Antibody design against a Paenibacillus DUF7660 domain-containing protein

The target is a DUF7660 domain-containing protein from Paenibacillus.

Target sequence: MNPNDVSSKDELVAFLHTLRHDLTDNATSWENQTLESFLEAMAAWLNDSDDANSKTPTWSLLATSLLAGKAYE

Starting Fv, numbered sequentially along each chain: VH: QVQLQESGPGLVKPSQTLSLTCTVSAYSITNGPGWNWIRQHPGKGLEWIGYISYSGSTNYNPSLKSRVTISRDTSKNQFSLKLSSVTAADTAVYYCARDGKAHRLKSWGQGTTLTVSS VL: DIQMTQSPSSLSASVGDRVTITCRASQNIYSYLAWYQQKPGKVPKPLIYSASTLDSGVPSRFSGSGSGTDFTLTISSLQPEDVATYFCHQGFSYPQTFGAGTKLELK

Folding the sequences together gives this model.
């Protein structure tokens, strides 16, 4: 599921369930497997993002930052 | 493990447009924050060419900006460099690279050599 | 543009020596400083980011220090496999810029 296509509350909930199943089924693909490292990666990604789109809170920005929690290093 | 691979011609004639493509595997280019092109001239240091963000916004080195276009094809998980009006001064190894924390260039392609020769 | 001035441009050292390479930014870059190692014919390899954080898989003999404008890469005990060119890089402001490199050789 592409986080850029998440544009509503219901789509974000579905995206979160996709991430839950991905963590359960494909944990070795996750760079950040602890809650601490996941939260740190989200914060780092948001801080590092200079894109104008990252300055407006949207459902897609939240979804993108959650995916960064999985994989940003 | 994220992998990046550059592809394009090894030889281009002066005044032509260089076109390079970076194919990314095991990581979506929409996951950012950004995707970079860097070059290294023979026996010299590194020069940042530009960047395309996770959302498609671009930023180019001012020294090159009139000649550079960076684009992406999210369906192929690729991003591309076009450099117009090339001269011998553009002869270099060209790298694509993924941003990591604090904007260090975490993952690099193997590089592709471009020679500009008549 | 933020200019990165790297010194020395080259040095020779013996196995076991402590090696220090410096990098100076023309403006405050806070801790947005990274170090890369490049061996001949190879792609640059990230060593350190955020001035002092070791990248994964990098030997503990490598360390970085500094903030603001003045930064240092240290190899505590030089090994033969550390022969390379080292580059500093600022990621604070566009265009991103690199130092000219320090070529490290064995005596």
């Amino acid at each position: 599921m592409n986080p850029n296509d998440v544009s509503s509350k219901d789509e974000l909930v579905a995206f979160l369930h996709t991430l839950r199943h991905d963590l359960t089924d494909n944990a070795t693909s996750w760079e950040n497997q602890t809650l601490e490292s996941f939260l740190e990666a989200m914060a780092a990604w948001l801080n590092d993002s200079d894109d104008a789109n990252s300055k407006t809170p949207t459902w897609s920005l939240l979804a993108t930052s959650l995916l960064a929690g999985k994989a940003y290093e | 493990q994220v992998q990046l691979q550059e592809s394009g011609p090894g030889l281009v004639k002066p005044s032509q447009t260089l076109s390079l493509t970076c194919t990314v595997s095991a990581y979506s280019i929409t996951n950012g924050p950004g995707w970079n092109w860097i070059r290294q001239h023979p026996g010299k240091g590194l020069e940042w060419i530009g960047y395309i963000s996770y959302s498609g916004s671009t930023n180019y080195n001012p020294s090159l900006k009139s000649r550079v276009t960076i684009s992406r094809d999210t369906s192929k998980n690729q991003f591309s460099l076009k450099l117009s009006s090339v001269t011998a001064a553009d002869t270099a190894v060209y790298y694509c690279a993924r941003d990591g924390k604090a904007h260090r260039l975490k993952s690099w392609g193997q590089g592709t050599t471009l020679t500009v020769s008549s | 543009d933020i200019q990165m001035t790297q010194s020395p441009s080259s040095l020779s050292a013996s196995v076991g020596d402590r090696v220090t390479i410096t990098c100076r930014a023309s403006q405050n870059i806070y801790s947005y400083l990274a170090w890369y190692q490049q061996k001949p014919g190879k792609v640059p390899k990230p060593l350190i980011y955020s001035a002092s954080t070791l990248d994964s898989g990098v030997p503990s003999r490598f360390s970085g220090s500094g903030s603001g404008t003045d930064f240092t890469l240290t190899i505590s005990s030089l090994q033969p496999e550390d022969v390379a060119t080292y580059f500093c890089h600022q990621g604070f402001s566009y265009p991103q810029t690199f130092g000219a490199g320090t070529k490290l050789e064995l005596k």

All structures and binding effects described here are computed predictions, and it would take experiments to confirm them.

Step 1 swaps VH S57->A in CDR-H2, and the design ranks about the same as the start. Serine hydrogen-bonds to target D51, whereas alanine only grazes it. VH S53, Y54 and S55 also shed contacts, while VH P33 gains packing against target D48 and S49. The hydroxyl appears dispensable, but the swap brings no advantage and is not kept.

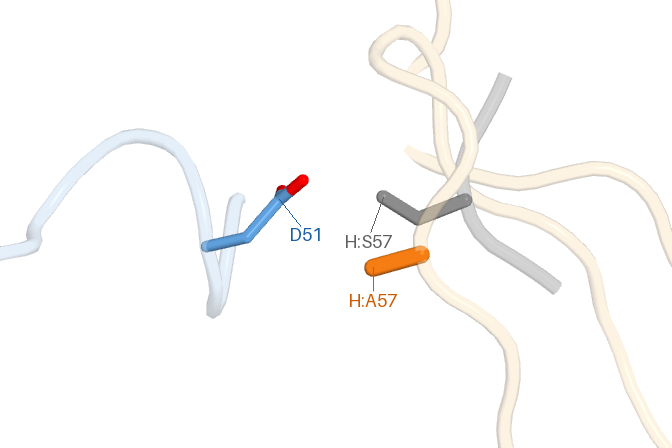
VH S57->A beside target D51, with the old side chain in gray, the new one in orange and target residues in blue. Dashes in these pictures mark polar contacts in a single prediction; the description keeps to bonds found in a majority of the models.

Step 2 tries VH P33->S/K101->Y/A102->G/H103->R and ranks worse than the start, with no reliably predicted binding pose. In the starting design, VH P33 rests on target W45 and Y72, and VH A102 and H103 hydrogen-bond to target D48. VH K101 forms a salt bridge with target E40 and lies along A41, A44, Y72 and E73. Losing the lysine's charge or the proline's rigid ring could be costly, but the swaps cannot be judged separately.

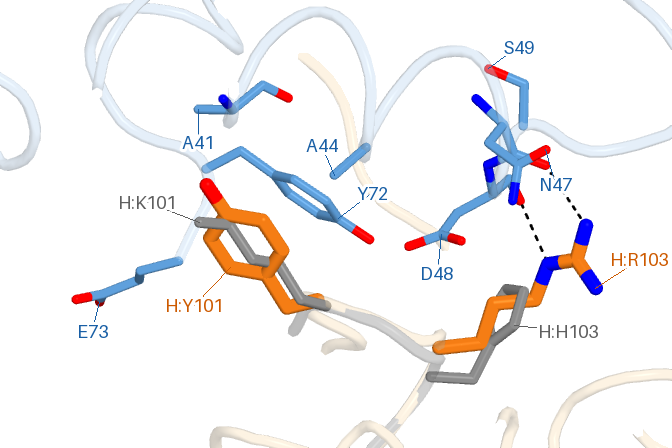
VH K101->Y/H103->R with target A41, A44, N47, D48, S49, Y72 and E73.

Step 3, VH Y27->F/H103->R, leaves the ranking essentially unchanged. Phenylalanine lies against target A71 as tyrosine does, so that contact does not need the hydroxyl. Arginine keeps the histidine's hydrogen bond to the target D48 backbone and trades packing on D48 for a salt bridge with D50. The new charge pair brings no net gain here, and the start remains the best design so far.

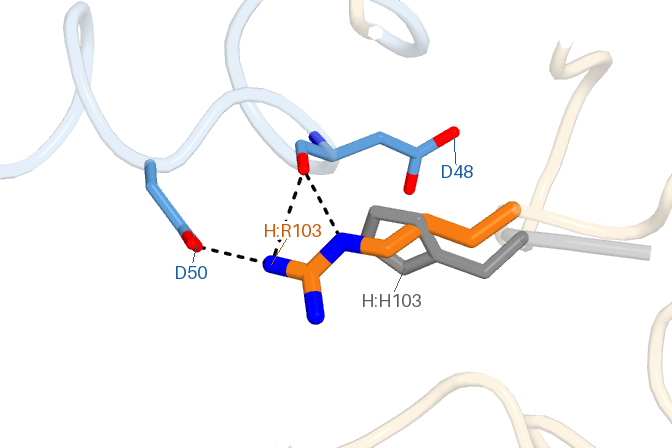
VH H103->R near target D48 and D50.

With VH S55->G/G100->L in step 4, the design ranks far worse, and its placement on the target becomes uncertain. The CDR-H2 swap removes a serine that hydrogen-bonds to target D51 and N53. The CDR-H3 swap adds a bulky side chain where the glycine backbone bonds to target Y72. Lost polar contacts, a disturbed loop or both could be responsible.

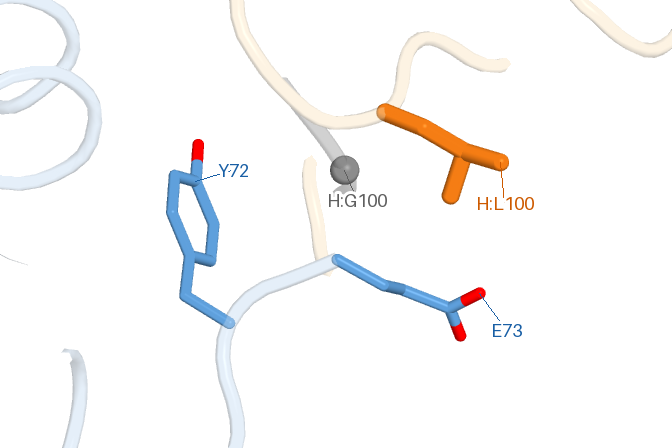
VH G100->L next to target Y72 and E73.

Step 5 makes the swaps VH R98->V/G100->S and ranks worse, with no dependable model of the complex. Valine cannot replace the salt bridge from VH R98 to target E73, the last residue of the target sequence. Serine is a small addition at VH 100, but even that may restrict a backbone shape that glycine allows. Neither swap is isolated.

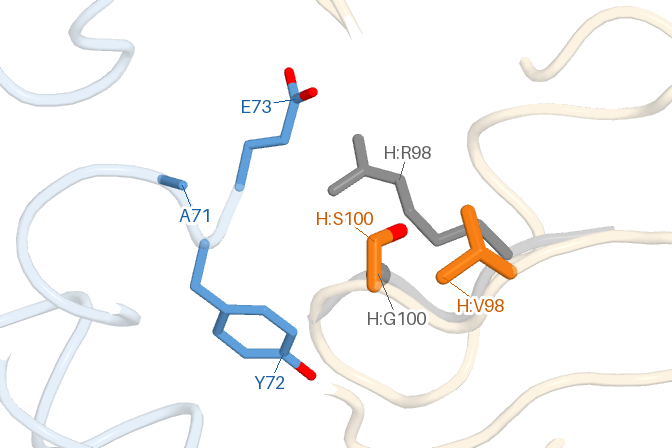
VH R98->V/G100->S with target A71, Y72 and E73.

In step 6, VH Y27->D/Y54->Q/S55->M/K101->I ranks worse than the start. VH D27 loses the ring's contact with target A71. VH Q54 hydrogen-bonds to target N4 and T64 but gives up the tyrosine's packing on W45 and D51, while VH M55 spreads over target N4, D51, S60 and T64. VH I101 still touches target A44, Y72 and E73 but cannot pair with E40.

The bond from VH N31 to target W45 and the salt bridge from VH R98 to target E73 also disappear. The new CDR-H2 contacts apparently do not make up for these losses.

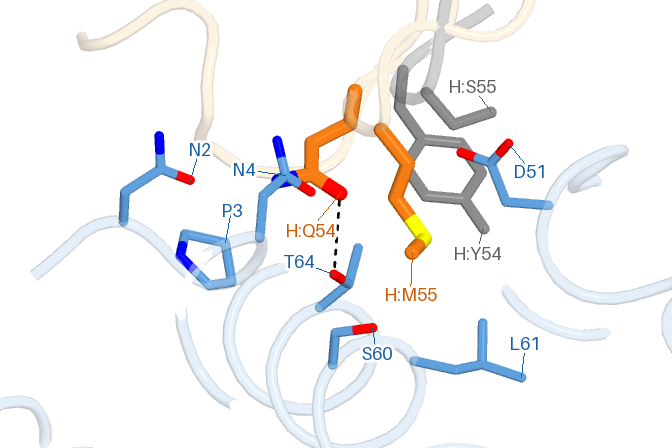
VH Y54->Q/S55->M among target N2, P3, N4, D51, S60, L61 and T64.

Step 7 changes neighboring CDR-H3 residues, VH H103->N/R104->H. The result ranks worse and has no trustworthy pose. The original histidine bonds to the backbone of target D48, and the arginine to that of E73. Asparagine can still donate a hydrogen bond, whereas histidine at VH 104 is shorter than arginine and mostly uncharged. That makes R104->H the likelier cause, though it is not tested alone.

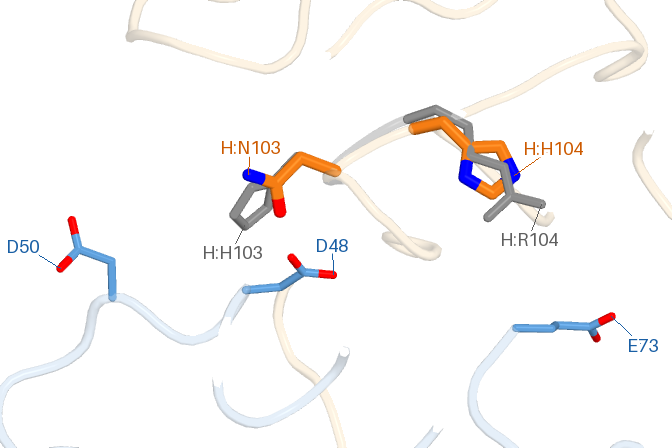
VH H103->N/R104->H with target D48, D50 and E73.

VH Y54->H/R98->G/H103->Y/K106->D, in step 8, ranks far worse, and the prediction does not settle on a bound arrangement. VH R98 and K106 both form salt bridges with target E73, so these swaps remove its positive partners and introduce a like charge. They also shrink the VH 54 ring that covers target W45, D51 and T64, and enlarge the one beside D48. Charge mismatch is a plausible part of the drop.

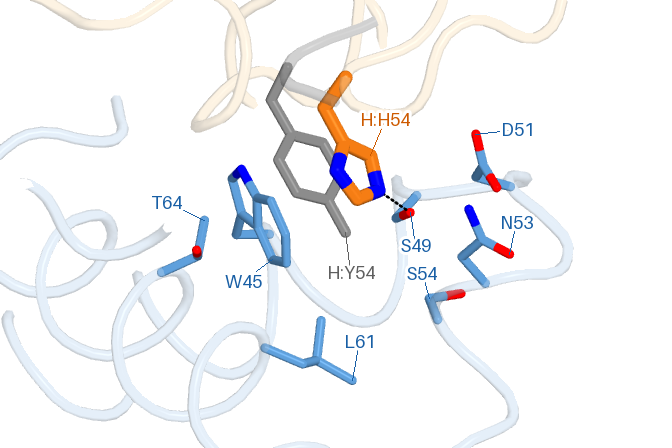
VH Y54->H among target W45, S49, D51, N53, S54, L61 and T64.

Step 9 is a single swap in CDR-H1, VH T30->L, and it ranks better than the start. Threonine and leucine both only brush target N2, N4 and T64, so the contacts do not explain the gain. A larger nonpolar side chain may suit this edge of the site. The swap is carried forward in the best design so far.

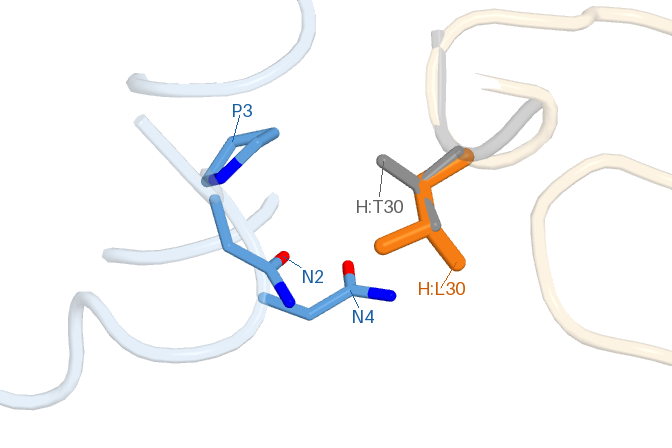
VH T30->L near target N2, P3 and N4.

Step 10 combines VH Y27->F/S53->R with VL Y32->K/Y94->R and ranks worse than the step 9 design. VH F27 sits more closely on target A71. VH R53 and VL R94 both form salt bridges with target D50, and VL K32 forms one with D48. In exchange, hydrogen bonds are lost from VH S53 to target D51, VL Y32 to N47, VL Y94 to D50 and VH N31 to W45. Adding positive charge around this acidic stretch is evidently not enough, perhaps because the long side chains disturb the existing fit.

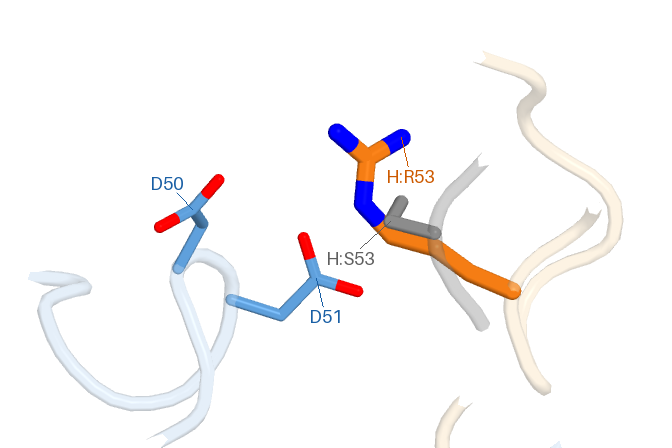
VH S53->R beside target D50 and D51.

Step 11 applies VH Y54->Q/K101->E to the step 9 design and ranks far worse, with no convincing pose. Glutamine removes the aromatic ring from target W45. Glutamate reverses the charge of a residue that pairs with target E40 and lies against E73, so repulsion is likely, though its share of the loss is unknown.

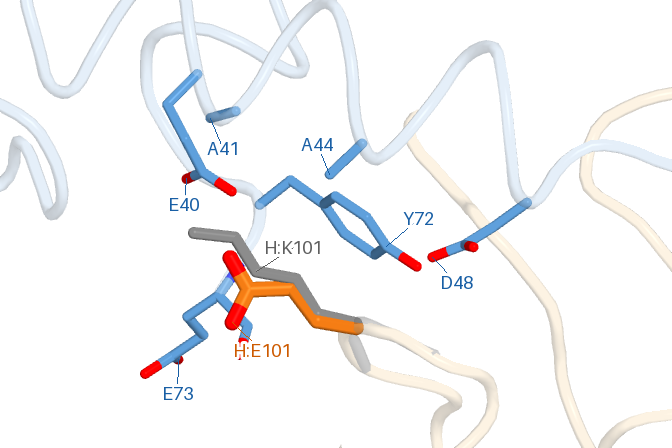
VH K101->E laid onto the earlier design's pose, with target E40, A41, A44, D48, Y72 and E73.

In step 12, VH N31->I with VL Y32->R ranks far better than the step 9 design. Isoleucine keeps the backbone hydrogen bond to target W45 and extends the packing from L67 to A68, a nonpolar helix surface that should suit it better than asparagine. VL R32 forms a salt bridge with target D48, where the tyrosine offered a hydrogen bond to N47. VH L30 now settles on target P3, and VH Y54 packs against target S54 and bonds to its backbone, although VH K106 loses its salt bridge with target E73.

Both swaps are kept, and the credit cannot be divided between them. Lysine at VL 32 also reaches target D48 in step 10, so that salt bridge does not guarantee a gain.

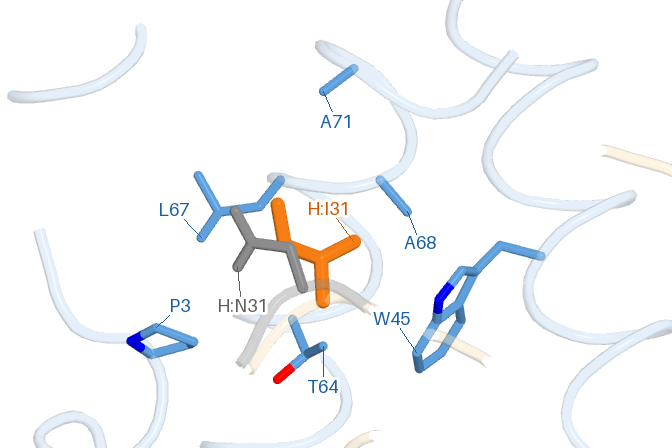
VH N31->I with target P3, W45, T64, L67, A68 and A71.

Step 13 adds VH S57->N/A102->G/H103->N and VL Y30->G, and ranks better than the step 12 design. VH S57 by now only packs against target D51, and asparagine restores a hydrogen bond there. VH G102 and N103 preserve their predecessors' contacts with target D48, and VL 30 has no lasting target contact as either residue. VH S53 gains packing on target D51, while VL Y94 loses its hydrogen bond to D50.

A closer hold on target D51 may explain the gain, but no swap is isolated. All are carried forward in the best design so far, including A102->G and H103->N, which appear in the lower-ranked combinations of steps 2 and 7.

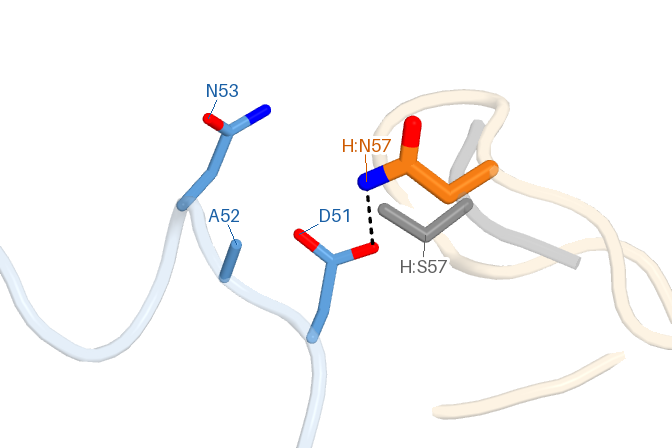
VH S57->N beside target D51, A52 and N53.

Step 14, VH Y54->F/K101->H, ranks far worse than the step 13 design. Phenylalanine still covers target W45, D51 and T64 and picks up L61, but it has no hydroxyl and loses the bond to the target S54 backbone. Neighboring VH S55 lets go of target N53. Histidine reduces the salt bridge with target E40 to a hydrogen bond and no longer packs on A41, Y72 or E73. Tyrosine's hydroxyl and lysine's reach and charge could each matter.

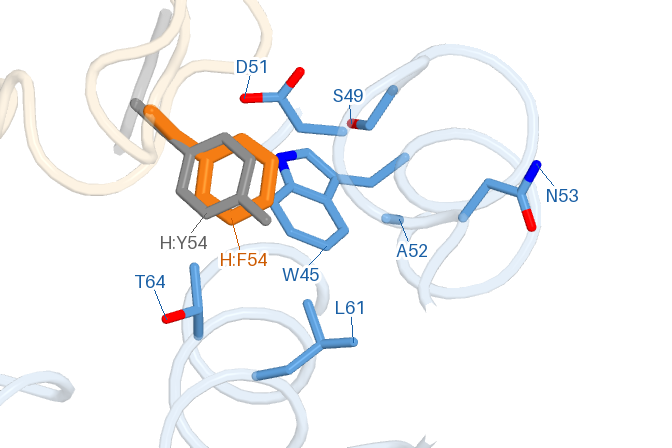
VH Y54->F among target W45, S49, D51, A52, N53, L61 and T64.

Step 15 makes one swap, VH G100->V, and ranks far worse than the step 13 design. Valine keeps the backbone bond to target Y72 and adds packing on E73, and VH K101 gains a backbone bond to E73. However, VH R104 and K106 both lose contact with that target residue. The added side chain probably shifts the way E73 sits against CDR-H3. A need for glycine's small size or backbone freedom would also fit the leucine and serine results.

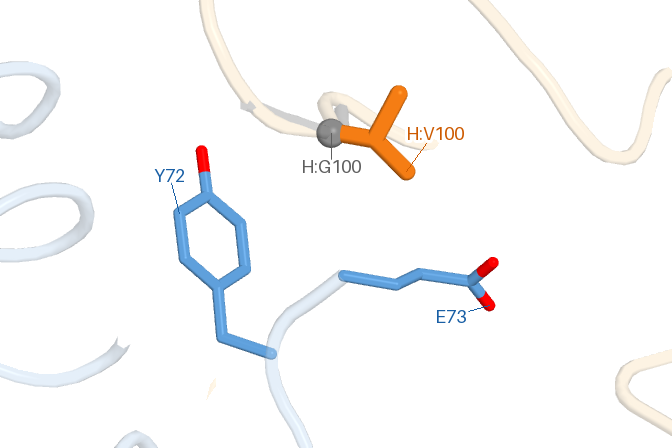
VH G100->V against target Y72 and E73.

With VH S53->T/Y54->F/G100->K/R104->Y, step 16 ranks far worse than the step 13 design and cannot be placed on the target with confidence. It adds a methyl group beside target D51, removes the hydroxyl near target S54, puts a long side chain at VH 100 and replaces the arginine that bonds to the target E73 backbone. Step 15 makes the loss of glycine a strong suspect, but any of the others may contribute.

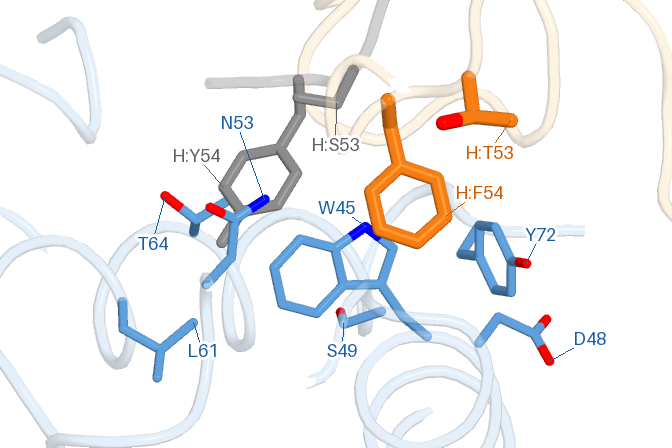
VH S53->T/Y54->F with target W45, D48, S49, N53, L61, T64 and Y72.

The best design overall comes from step 13. It carries VH T30->L/N31->I/S57->N/A102->G/H103->N and VL Y30->G/Y32->R, ranks far better than the start and has a confidently predicted interface.

Final sequence: VH: QVQLQESGPGLVKPSQTLSLTCTVSAYSILIGPGWNWIRQHPGKGLEWIGYISYSGNTNYNPSLKSRVTISRDTSKNQFSLKLSSVTAADTAVYYCARDGKGNRLKSWGQGTTLTVSS VL: DIQMTQSPSSLSASVGDRVTITCRASQNIGSRLAWYQQKPGKVPKPLIYSASTLDSGVPSRFSGSGSGTDFTLTISSLQPEDVATYFCHQGFSYPQTFGAGTKLELK

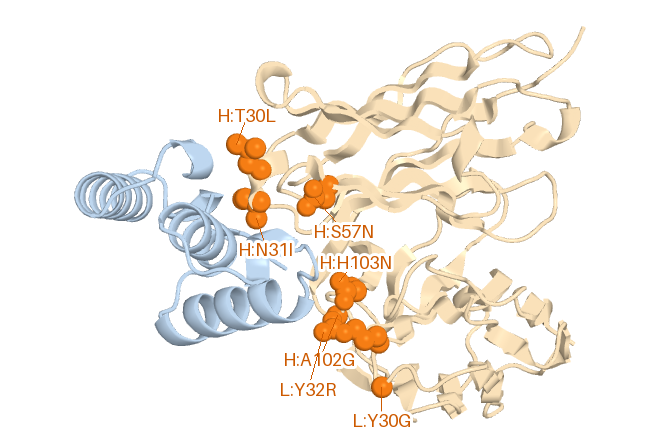
The final complex, with the target in pale blue, the Fv in pale orange and side chains that differ from the start as orange spheres.

Against this target, the predictions favor nonpolar side chains in CDR-H1: leucine at VH 30 by target P3, isoleucine at VH 31 on L67 and A68, and the retained VH P33 on W45 and Y72. In CDR-H2 they favor tyrosine at VH 54, packing on target W45 and T64 and bonding to the S54 backbone, with small polar residues at VH 53, 55 and 57 around target D51.

The favored positive charges are VH K101 at target E40, VH R98, R104 and K106 around E73, and VL R32 at D48. Every variant that replaces VH Y54, R98, K101 or R104 ranks worse, though always alongside other swaps. VH 57, 102 and 103 accept more variety, and VH 27 tolerates either tyrosine or phenylalanine.

The clearest thing to avoid is a side chain at VH 100, where valine alone causes a large predicted loss. The predictions also argue against acidic residues facing target E40 or E73, and show no benefit from the added salt bridges to D50.